# Tuning an antibody against SlyA

A tyrosine in a loop is the only aromatic residue in a mostly helical site on SlyA, a bacterial transcriptional regulator. Nearby helices mix hydrophobic and charged side chains, and our antibody Fv is designed to cover this surface.

Target sequence: MTIETNLEKMERLTSKVWRSYNKEDPLGHLSFNEYDYLKAIQSSAEPIRLTDLAKELEVSKPSATNMVKRLERKGLVKRLSCTEDARSKRVTLTEKSRLPLASEAEIYSVVADKLRIHLNEQEFALLDTLLTKALR

Starting antibody: VH: EVQLVQSGAEVKKPGASVKVSCKASGYRTNLFRIHWVRQAPGQGLEWIGGITPYVGAAIYRRKFQGRVTMTADTSTSTVYMELSSLRSEDTAVYYCARIFLNAFAYWGQGTLVTVSS VL: DVQVTQSPSSLSASVGDRVTITCRSSQSLLTSNGINLLSWYLHKPGKAPQLLIYEGAYRRSGVPDRFSGSGSGTDFTLTISSLQPEDFATYYCMQTYSVRLTFGQGTKVEIK

Folding the sequences together gives this model.
């Protein structure tokens, strides 16, 4: 079927770009679980409360606390405290982790450019609109 | 260390073309977009266009469409911007910059292009 | 096309002053992943522009902490908490939401 084949081709294209990116991976040696925490923290527009992070990842608060401490020791996240309520810890990315994670978004810009060379601007805008609608 | 090194200053007559080079060094030099930005005397920064060397695809600001061509030579990690049909208002310092962090994190040193009779 | 407009166009200030510059976008610059695609630059004559703030609020490594960015969506602010002699320059915001990038018109910060 044509859509299934196109999805496979998209995956292969993305994997090729990802391989080029990973040859110089500055985050190096992250576990899948550590990566999930970083992505969850990244997706919040503001520093995320530790309790909200635990809920998002469906883990206990002690597990989230331990992982955040580990990531902080690696220099990948920073815990922030409210001066009026030290129990209200919030977590944000450091530049060390933000830089490589932001570069992942640019991988998809490269993939998008590959699609753009075969489509005019109107066709590309329509594709983006249809994908946005389909992926709600 | 990521560095962008540009070709030297150019003096051109109206109607000519100029081709400015930008050589990238450091990691991932051929993967991400490189853009061109200029500043004419007394003016602000103006984006001209950008190219993704991995793909060879370029996007131009509409006002330069038809006058600008951007190309990449991935074997030398060098990007080129060629601007044709030069006018006196094209006199400017031309910068290349590398997109990173959704921003221009790295800049070339600038290339002065002077267009005069 | 996405337009960004800075305010003010110029200002005069003294060393030690708090300076605030705004950037307004013709459309939201916030992605579905919660990232604001706006950046701030400092530019002095004869030197390449310098990235200060990326993604709306994050300070580039090596940028002094007196520089801060805030805002989201369509309205963004660059703040210099205590102006230093080296901060007299022209400041630009830039959006990277569109494939065609746009700078604001610039804000010149002059000594007075």
């Amino acid at each position: 079927m044509t859509i299934e084949t196109n999805l496979e081709k998209m995956e292969r294209l993305t994997s090729k770009v990802w391989r080029s990116y990973n040859k110089e991976d500055p985050l190096g040696h992250l576990s899948f679980n550590e990566y999930d925490y970083l992505k969850a923290i990244q997706s919040s527009a503001e520093p995320i409360r530790l309790t909200d992070l635990a809920k998002e990842l469906e883990v206990s608060k002690p597990s989230a606390t331990n992982m955040v401490k580990r990531l902080e020791r690696k220099g990948l996240v920073k815990r922030l405290s409210c001066t009026e309520d030290a129990r209200s810890k919030r977590v944000t990315l450091t530049e060390k982790s933000r830089l490589p994670l932001a570069s992942e978004a640019e991988i998809y810009s490269v993939v998008a450019d590959k699609l753009r060379i075969h489509l005019n601007e109107q066709e590309f805008a329509l594709l983006d609109t249809l994908l946005t609608k389909a992926l709600r | 260390e990521v560095q962008l090194v540009q070709s030297g200053a150019e003096v051109k007559k109206p109607g000519a073309s100029v081709k400015v080079s930008c050589k990238a060094s450091g990691y991932r030099t051929n993967l991400f977009r490189i853009h061109w930005v200029r500043q004419a005397p007394g003016q602000g920064l103006e984006w001209i266009g950008g190219i993704t060397p991995y793909v060879g695809a370029a996007i131009y600001r509409r006002k330069f469409q038809g006058r600008v061509t951007m190309t990449a030579d991935t074997s030398t990690s060098t990007v080129y911007m060629e601007l044709s049909s030069l006018r006196s208002e094209d006199t400017a310092v031309y910068y290349c910059a590398r997109i990173f962090l959704n921003a221009f994190a790295y800049w070339g040193q600038g290339t002065l292009v002077t267009v005069s009779s | 096309d996405v337009q960004v407009t800075q305010s003010p166009s110029s200002l005069s200030a003294s060393v030690g002053d708090r300076v605030t510059i705004t950037c307004r976008s013709s459309q939201s610059l916030l992605t579905s992943n919660g990232i604001n695609l706006l950046s701030w630059y400092l530019h002095k004559p004869g030197k390449a522009p310098q990235l200060l703030i990326y993604e709306g609020a994050y300070r580039r490594s090596g940028v002094p902490d007196r520089f801060s960015g805030s805002g989201s969506g369509t309205d963004f602010t660059l703040t210099i908490s205590s102006l230093q002699p080296e901060d007299f320059a022209t400041y630009y915001c830039m959006q990277t939401y569109s494939v065609r990038l746009t700078f604001g018109q610039g804000t010149k910060v002059e000594i007075k």

Every structure and binding outcome here is computed, with nothing measured. Antibody residues are marked heavy or light, and all others belong to SlyA. Numbering is sequential along each chain and follows no antibody scheme. Each mutant is built from and compared with the best design so far, called the reference.

## 1. Light Tyr54Ser

Light Tyr54, a framework residue, rests against target Arg98. In what direction, if any, does a serine here move binding?

Predicted binding stays put, and the start remains the reference. Serine makes no lasting contact, so the ring's packing against Arg98 appears dispensable in this design.

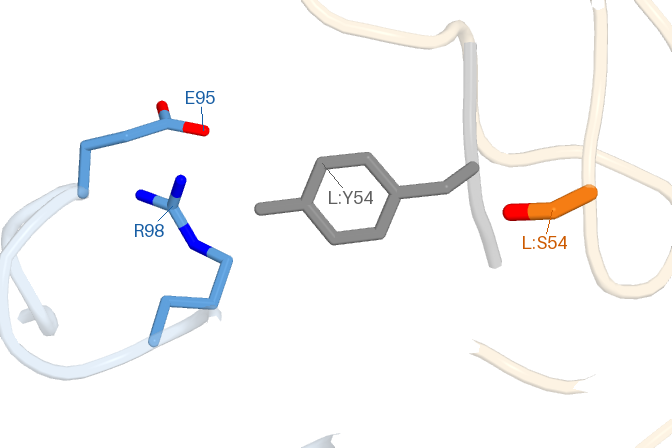
Light Tyr54Ser is shown with the old side chain gray, the new one orange, and target Glu95 and Arg98 blue. Here and below, any dashes link polar atoms that lie close in one sampled model; the discussion ignores those that don't recur across predictions.

## 2. Heavy Ala105Leu and light Gly34Asn

Heavy Ala105 in CDR-H3 has no stable contact, while light Gly34 in CDR-L1 grazes target Ala45. What does enlarging both do to binding?

It greatly enhances predicted binding, and this mutant becomes the reference. The leucine brushes Leu99 and the asparagine settles against Ala45. Elsewhere, heavy Leu101 meets Arg98, light Tyr54 hydrogen-bonds to Glu95, and light Arg60 leans on that same glutamate. The pair may seat the neighboring loops better, though neither mutation can be credited alone.

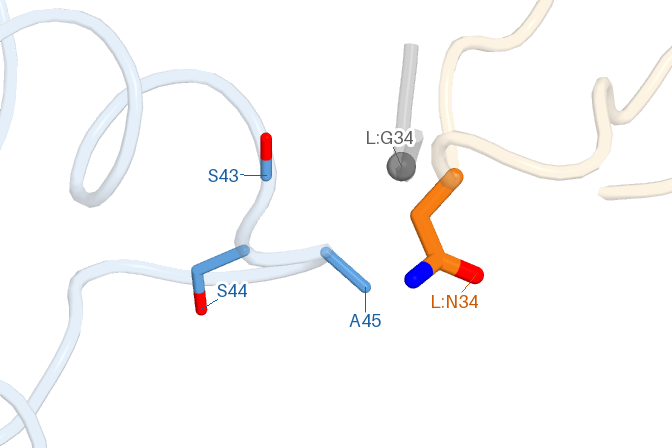
Light Gly34Asn is shown with target Ser43, Ser44 and Ala45.

## 3. Heavy Arg28Gly and heavy Asn102Tyr

Heavy Arg28 in CDR-H1 lies against target Tyr21 and hydrogen-bonds to its backbone. Heavy Asn102 in CDR-H3 has no steady partner. How does this mutant fare against the reference?

It fares better in the prediction, and both mutations are carried forward. Glycine gives up Tyr21, while the new tyrosine covers Ala102 and Ala105. Heavy Ile99 gains contact with Glu106 and heavy Leu101 with Glu95, although light Val99 leaves Arg116. Small alanines leave room for a ring against the helix, which may outweigh the losses.

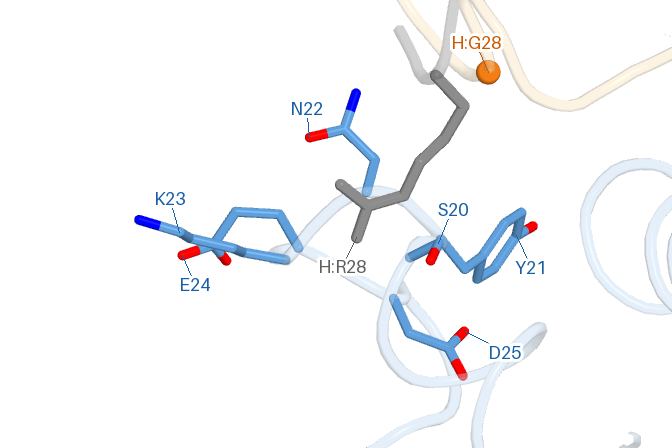
Heavy Arg28Gly is shown with the target stretch from Ser20 to Asp25.

## 4. Heavy Leu31His and heavy Leu101Tyr

Heavy Leu31 in CDR-H1 touches target Ser20, Tyr21 and Val110, and heavy Leu101 in CDR-H3 touches Glu95, Arg98 and Leu99. Do rings here make the antibody bind better?

No, it is predicted to bind far worse. Histidine hydrogen-bonds to Ser20 but loses Val110. The new tyrosine keeps the leucine's partners and adds Ala102, which heavy Tyr102 loses. Burying a polar ring or crowding CDR-H3 could each be responsible.

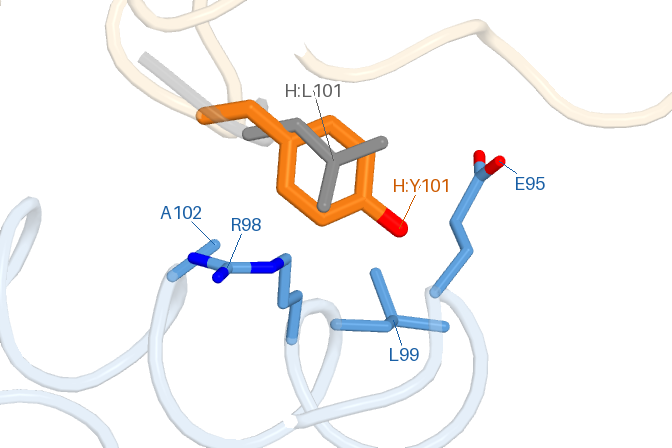
Heavy Leu101Tyr is shown with target Glu95, Arg98, Leu99 and Ala102.

## 5. Heavy Phe100Gly

Heavy Phe100 in CDR-H3 presses against target Leu99. Which way, if any, does removing its side chain move binding?

Predicted binding moves upward, making this the new reference. Glycine only skims Leu99, so the contacts do not explain the gain. Perhaps the loop sits more comfortably with less bulk and a freer backbone.

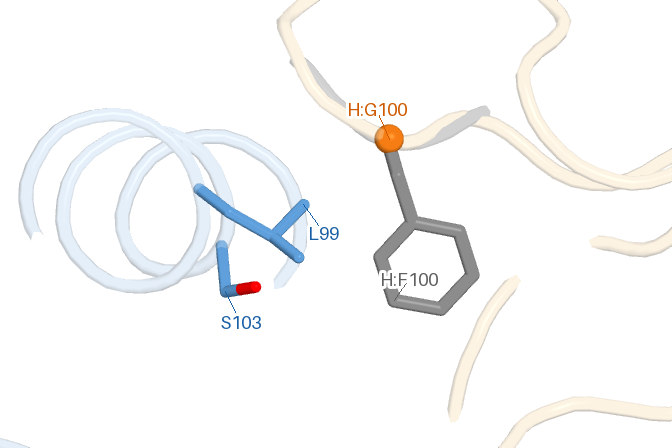
Heavy Phe100Gly is shown with target Leu99 and Ser103.

## 6. Light Ile35Gln and light Arg59Glu

Light Ile35 in CDR-L1 just reaches target Gln42, and light Arg59 in CDR-L2 just reaches Glu95. What do these mutations do to binding?

They leave computed binding about unchanged, and the reference stands. Glutamine loses touch with SlyA, while glutamate still grazes Glu95. Light Tyr54 lets go of Glu95 and heavy Phe32 picks up Ser103. Both mutated positions seem peripheral, which would explain why even a charge reversal is tolerated.

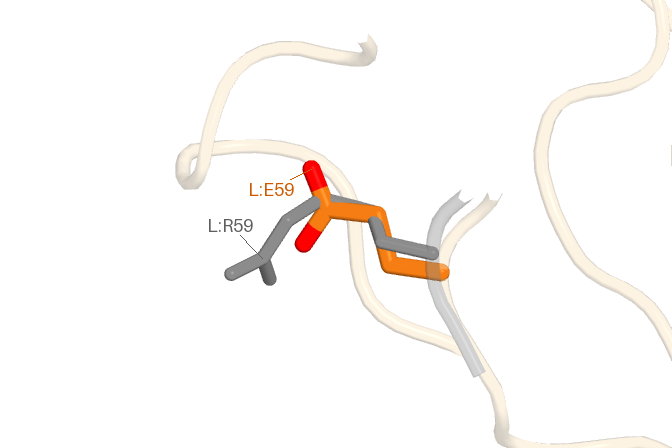
Light Arg59Glu is shown with no target residue close enough to draw.

## 7. Light Asn33Arg

Light Asn33 in CDR-L1 brushes target Gln42 and Ser43. How does a long, positive side chain fare here?

It fares about equally in the model and is not kept. Arginine forms a salt bridge with Glu104 but also approaches Lys39, so repulsion may cancel attraction. Added packing of heavy Ala57 on Asp113 and light Val99 on Arg116 brings no evident benefit.

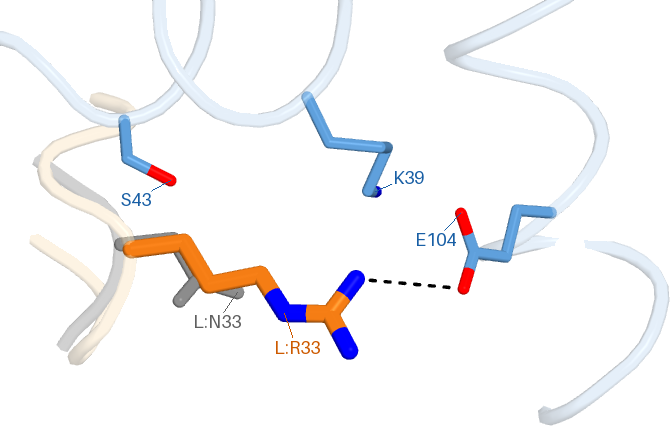
Light Asn33Arg is shown with target Lys39, Ser43 and Glu104.

## 8. Heavy Phe32Tyr and heavy Val55Glu

Heavy Phe32 in CDR-H1 nestles among target Tyr21, Glu106, Ile107 and Val110. Heavy Val55 in CDR-H2 meets Asp113, Lys114 and Ile117. Does making both more polar improve binding?

No, predicted binding is worse. Tyrosine hydrogen-bonds to the Ser103 backbone but loses Val110, and glutamate forms a salt bridge with Lys114 but loses Asp113 and Ile117. Heavy Tyr54 also leaves Val17 and Val110, and heavy Leu31 leaves Ser20. The new polar bonds probably cannot repay the lost hydrophobic packing.

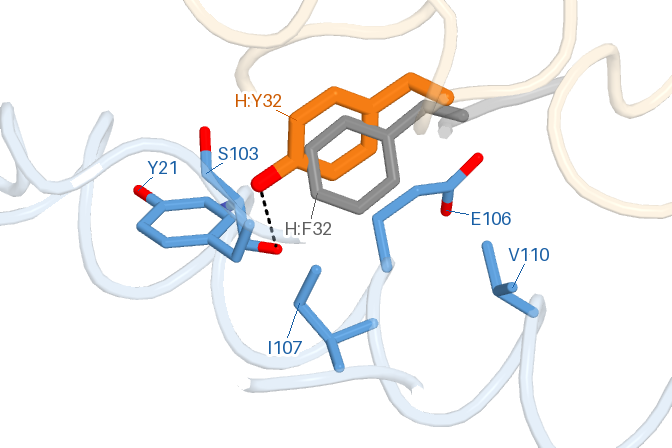
Heavy Phe32Tyr is shown with target Tyr21, Ser103, Glu106, Ile107 and Val110.

## 9. Heavy Tyr102Val and heavy Tyr106Val

In CDR-H3, heavy Tyr102 covers target Ala102 and Ala105 and now hydrogen-bonds to Gln42, while heavy Tyr106 grazes Leu99. In what direction, if any, do valines move binding?

The prediction moves downward. Heavy Val102 retains only Ala102, heavy Val106 has no lasting contact, and light Tyr54 stops packing against Glu95. Losing the reach and hydroxyl of heavy Tyr102 is a plausible cause, though it is not tested alone.

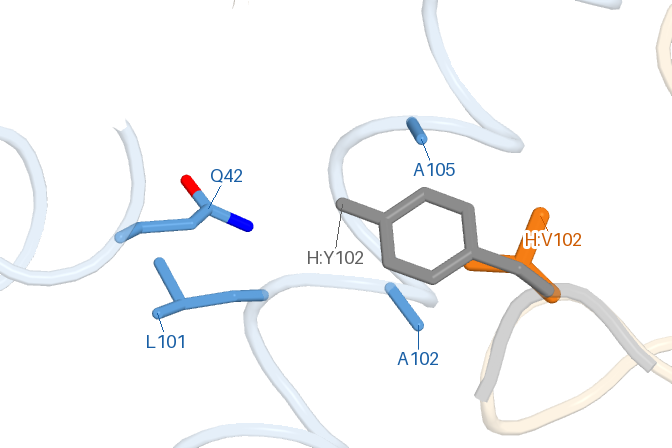
Heavy Tyr102Val is shown with target Gln42, Leu101, Ala102 and Ala105.

## 10. Heavy Phe32Val and light Ser61Val

Heavy Phe32 contacts target Tyr21, Glu106, Ile107 and Val110, and light Ser61 in CDR-L2 hydrogen-bonds through its backbone to Glu95. What does valine at both positions do?

It leaves modelled binding much the same, so the reference stays. Heavy Val32 keeps only Glu106. Light Val61 preserves the backbone bond and adds packing against Glu95, and light Val99 regains Arg116. Either the ring matters less than its contacts suggest, or the gains offset its loss.

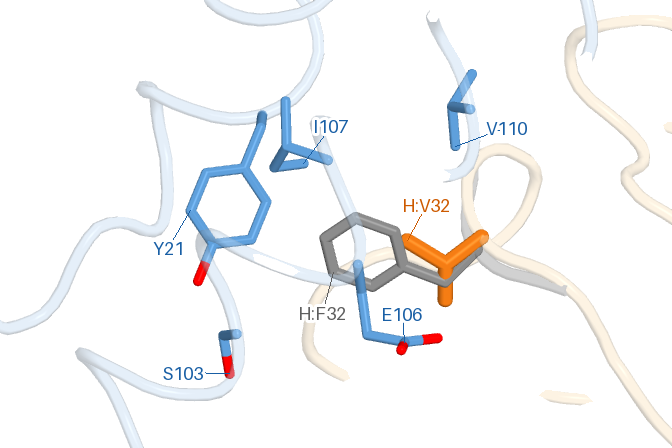
Heavy Phe32Val is shown with target Tyr21, Ser103, Glu106, Ile107 and Val110.

## 11. Heavy Ala57Met and heavy Ile99Arg

Heavy Ala57 in CDR-H2 skims target Ile117, and heavy Ile99 in CDR-H3 rests on Glu106. How do longer side chains fare?

They are predicted to fare about equally, and neither is kept. Methionine spreads over Asp113, Arg116 and Ile117, and arginine adds a salt bridge with Glu106. The cost of immobilizing flexible side chains and stripping water from charges may absorb the benefit.

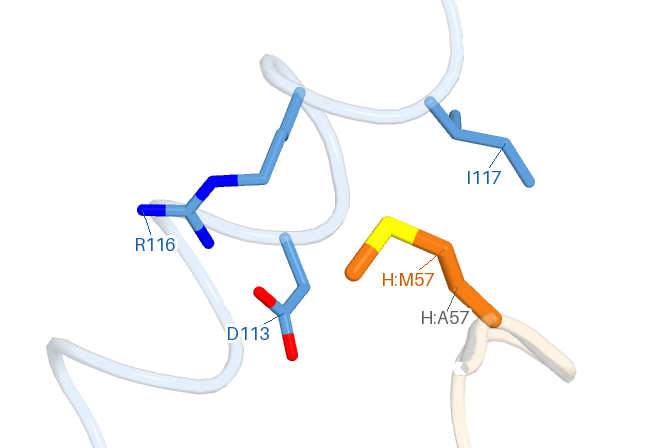
Heavy Ala57Met is shown with target Asp113, Arg116 and Ile117.

## 12. Light Asn33Tyr and light Ser98Thr

Light Asn33 makes glancing contact with target Gln42 and Ser43, while light Ser98 in CDR-L3 has no steady partner. Does added bulk make the antibody bind better?

No, expected binding stays about the same, and the reference holds. Tyrosine grazes the same residues and threonine remains unengaged, suggesting that neither buries much new surface.

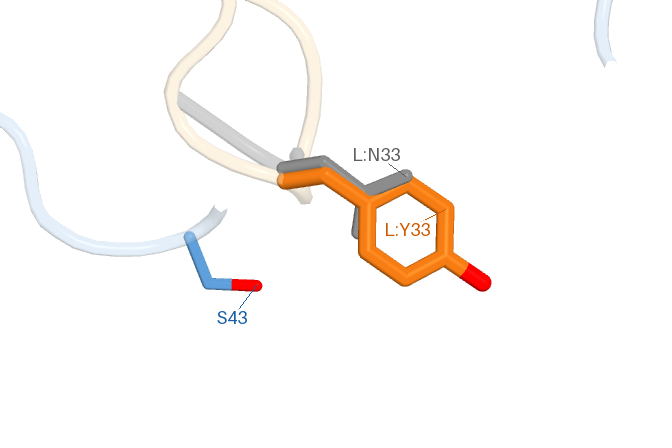
Light Asn33Tyr is shown with target Ser43.

## 13. Light Arg100His

Light Arg100 in CDR-L3 forms a salt bridge with target Glu121. Which way, if any, does histidine move binding?

Predicted binding holds level, and the arginine is retained. Histidine scarcely reaches Glu121, so this bridge seems expendable, possibly because heavy Arg62 pairs with the same glutamate.

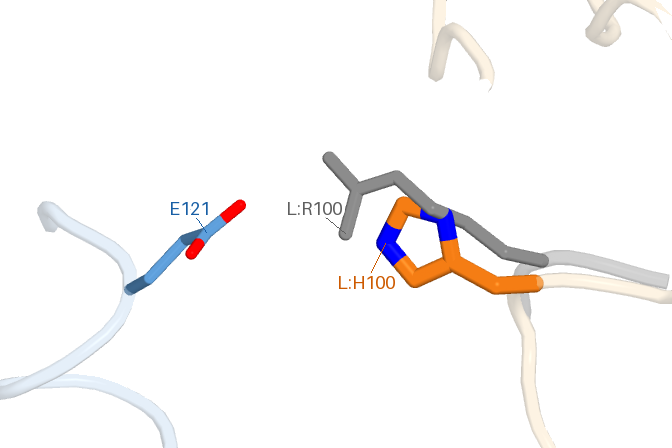
Light Arg100His is shown with target Glu121.

## 14. Light Tyr54Gln and light Arg100Gln

Light Tyr54 now lies against target Glu95 and Arg98 and hydrogen-bonds to Glu95, while light Arg100 pairs with Glu121. What do glutamines here do to binding?

They impair predicted binding. Light Gln54 only brushes Glu95, and light Gln100 has no stable contact. Heavy Leu31 loses Val110 and light Asn34 loses Ala45, although heavy Thr52 and heavy Ala57 gain packing on Asp113. Since the salt bridge seems expendable, suspicion falls on the tyrosine, which is more engaged now than in the starting design, where serine is tolerated.

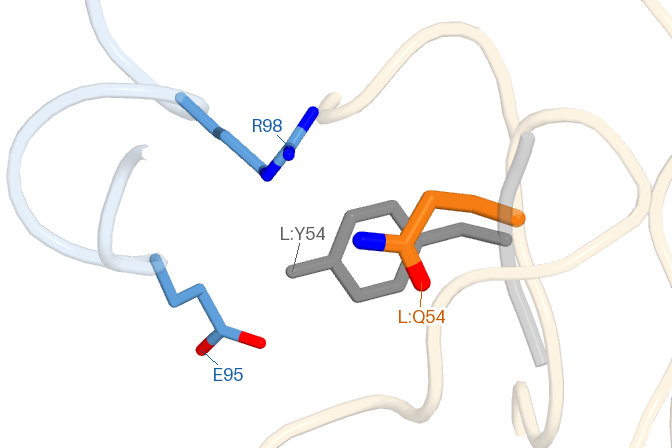
Light Tyr54Gln is shown with target Glu95 and Arg98.

## 15. Light Asn33Gly and light Tyr54Lys

Light Asn33 skims target Gln42 and Ser43, and light Tyr54 engages Glu95 and Arg98. How does this mutant fare against the reference?

It fares far worse in the prediction. Neither new residue holds a contact, light Asn34 leaves Ala45, and light Arg60 loses its packing and salt bridge with Glu95. Lysine may be repelled by target Arg98 and light Arg60, while glycine may loosen CDR-L1 in a way that arginine and tyrosine do not.

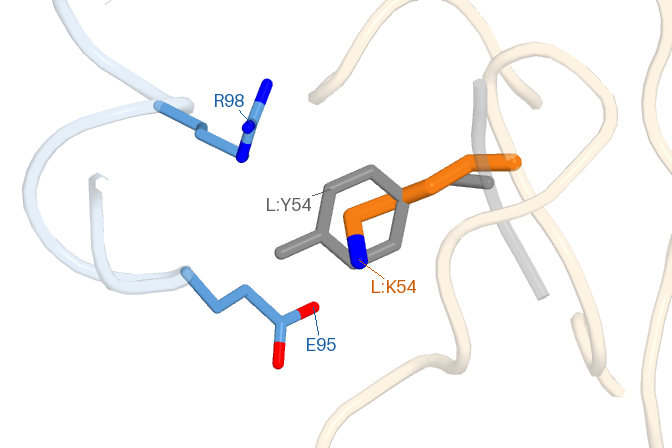
Light Tyr54Lys is shown with target Glu95 and Arg98.

## The resulting design

The best design is mutant 5, which carries heavy Arg28Gly, heavy Phe100Gly, heavy Asn102Tyr, heavy Ala105Leu and light Gly34Asn. It is predicted to bind far better than the start, with a confidently modelled interface.

Final antibody: VH: EVQLVQSGAEVKKPGASVKVSCKASGYGTNLFRIHWVRQAPGQGLEWIGGITPYVGAAIYRRKFQGRVTMTADTSTSTVYMELSSLRSEDTAVYYCARIGLYAFLYWGQGTLVTVSS VL: DVQVTQSPSSLSASVGDRVTITCRSSQSLLTSNNINLLSWYLHKPGKAPQLLIYEGAYRRSGVPDRFSGSGSGTDFTLTISSLQPEDFATYYCMQTYSVRLTFGQGTKVEIK

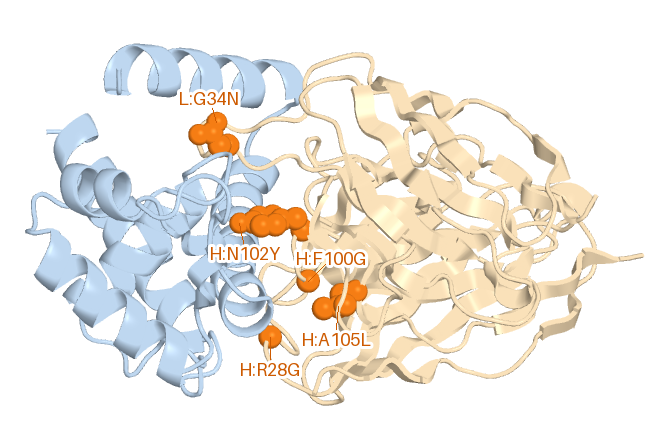
The whole complex is shown with SlyA pale blue, the antibody pale orange, and side chains that differ from the start as orange spheres.

## What SlyA wants from a binder

The predictions favor hydrophobic cover along the helical surface. Heavy Leu101 and heavy Leu105 meet target Leu99, and heavy Tyr102 lies over Ala102 and Ala105 while bonding to Gln42. At heavy position 100, glycine is preferred to phenylalanine, the only gain traced to a single mutation. Farther along, heavy Leu31, heavy Tyr54 and heavy Val55 cover the patch formed by Val17, Tyr21, Val110 and Ile117.

Polar partners complete the modelled fit. Light Tyr54, light Glu55, light Tyr58 and light Arg60 surround target Glu95 and Arg98, light Asn34 bonds to the Ser43 backbone, and heavy Arg33 and heavy Thr52 engage Asp113.

On the evidence of paired mutations, the predictions discourage polar replacements at heavy positions 31 and 55, more bulk at heavy 101, a short side chain at heavy 102, and glutamine or lysine at light 54. Extra salt bridges bring no clear predicted gain, so the favored course is to preserve close packing and avoid trading it for charge.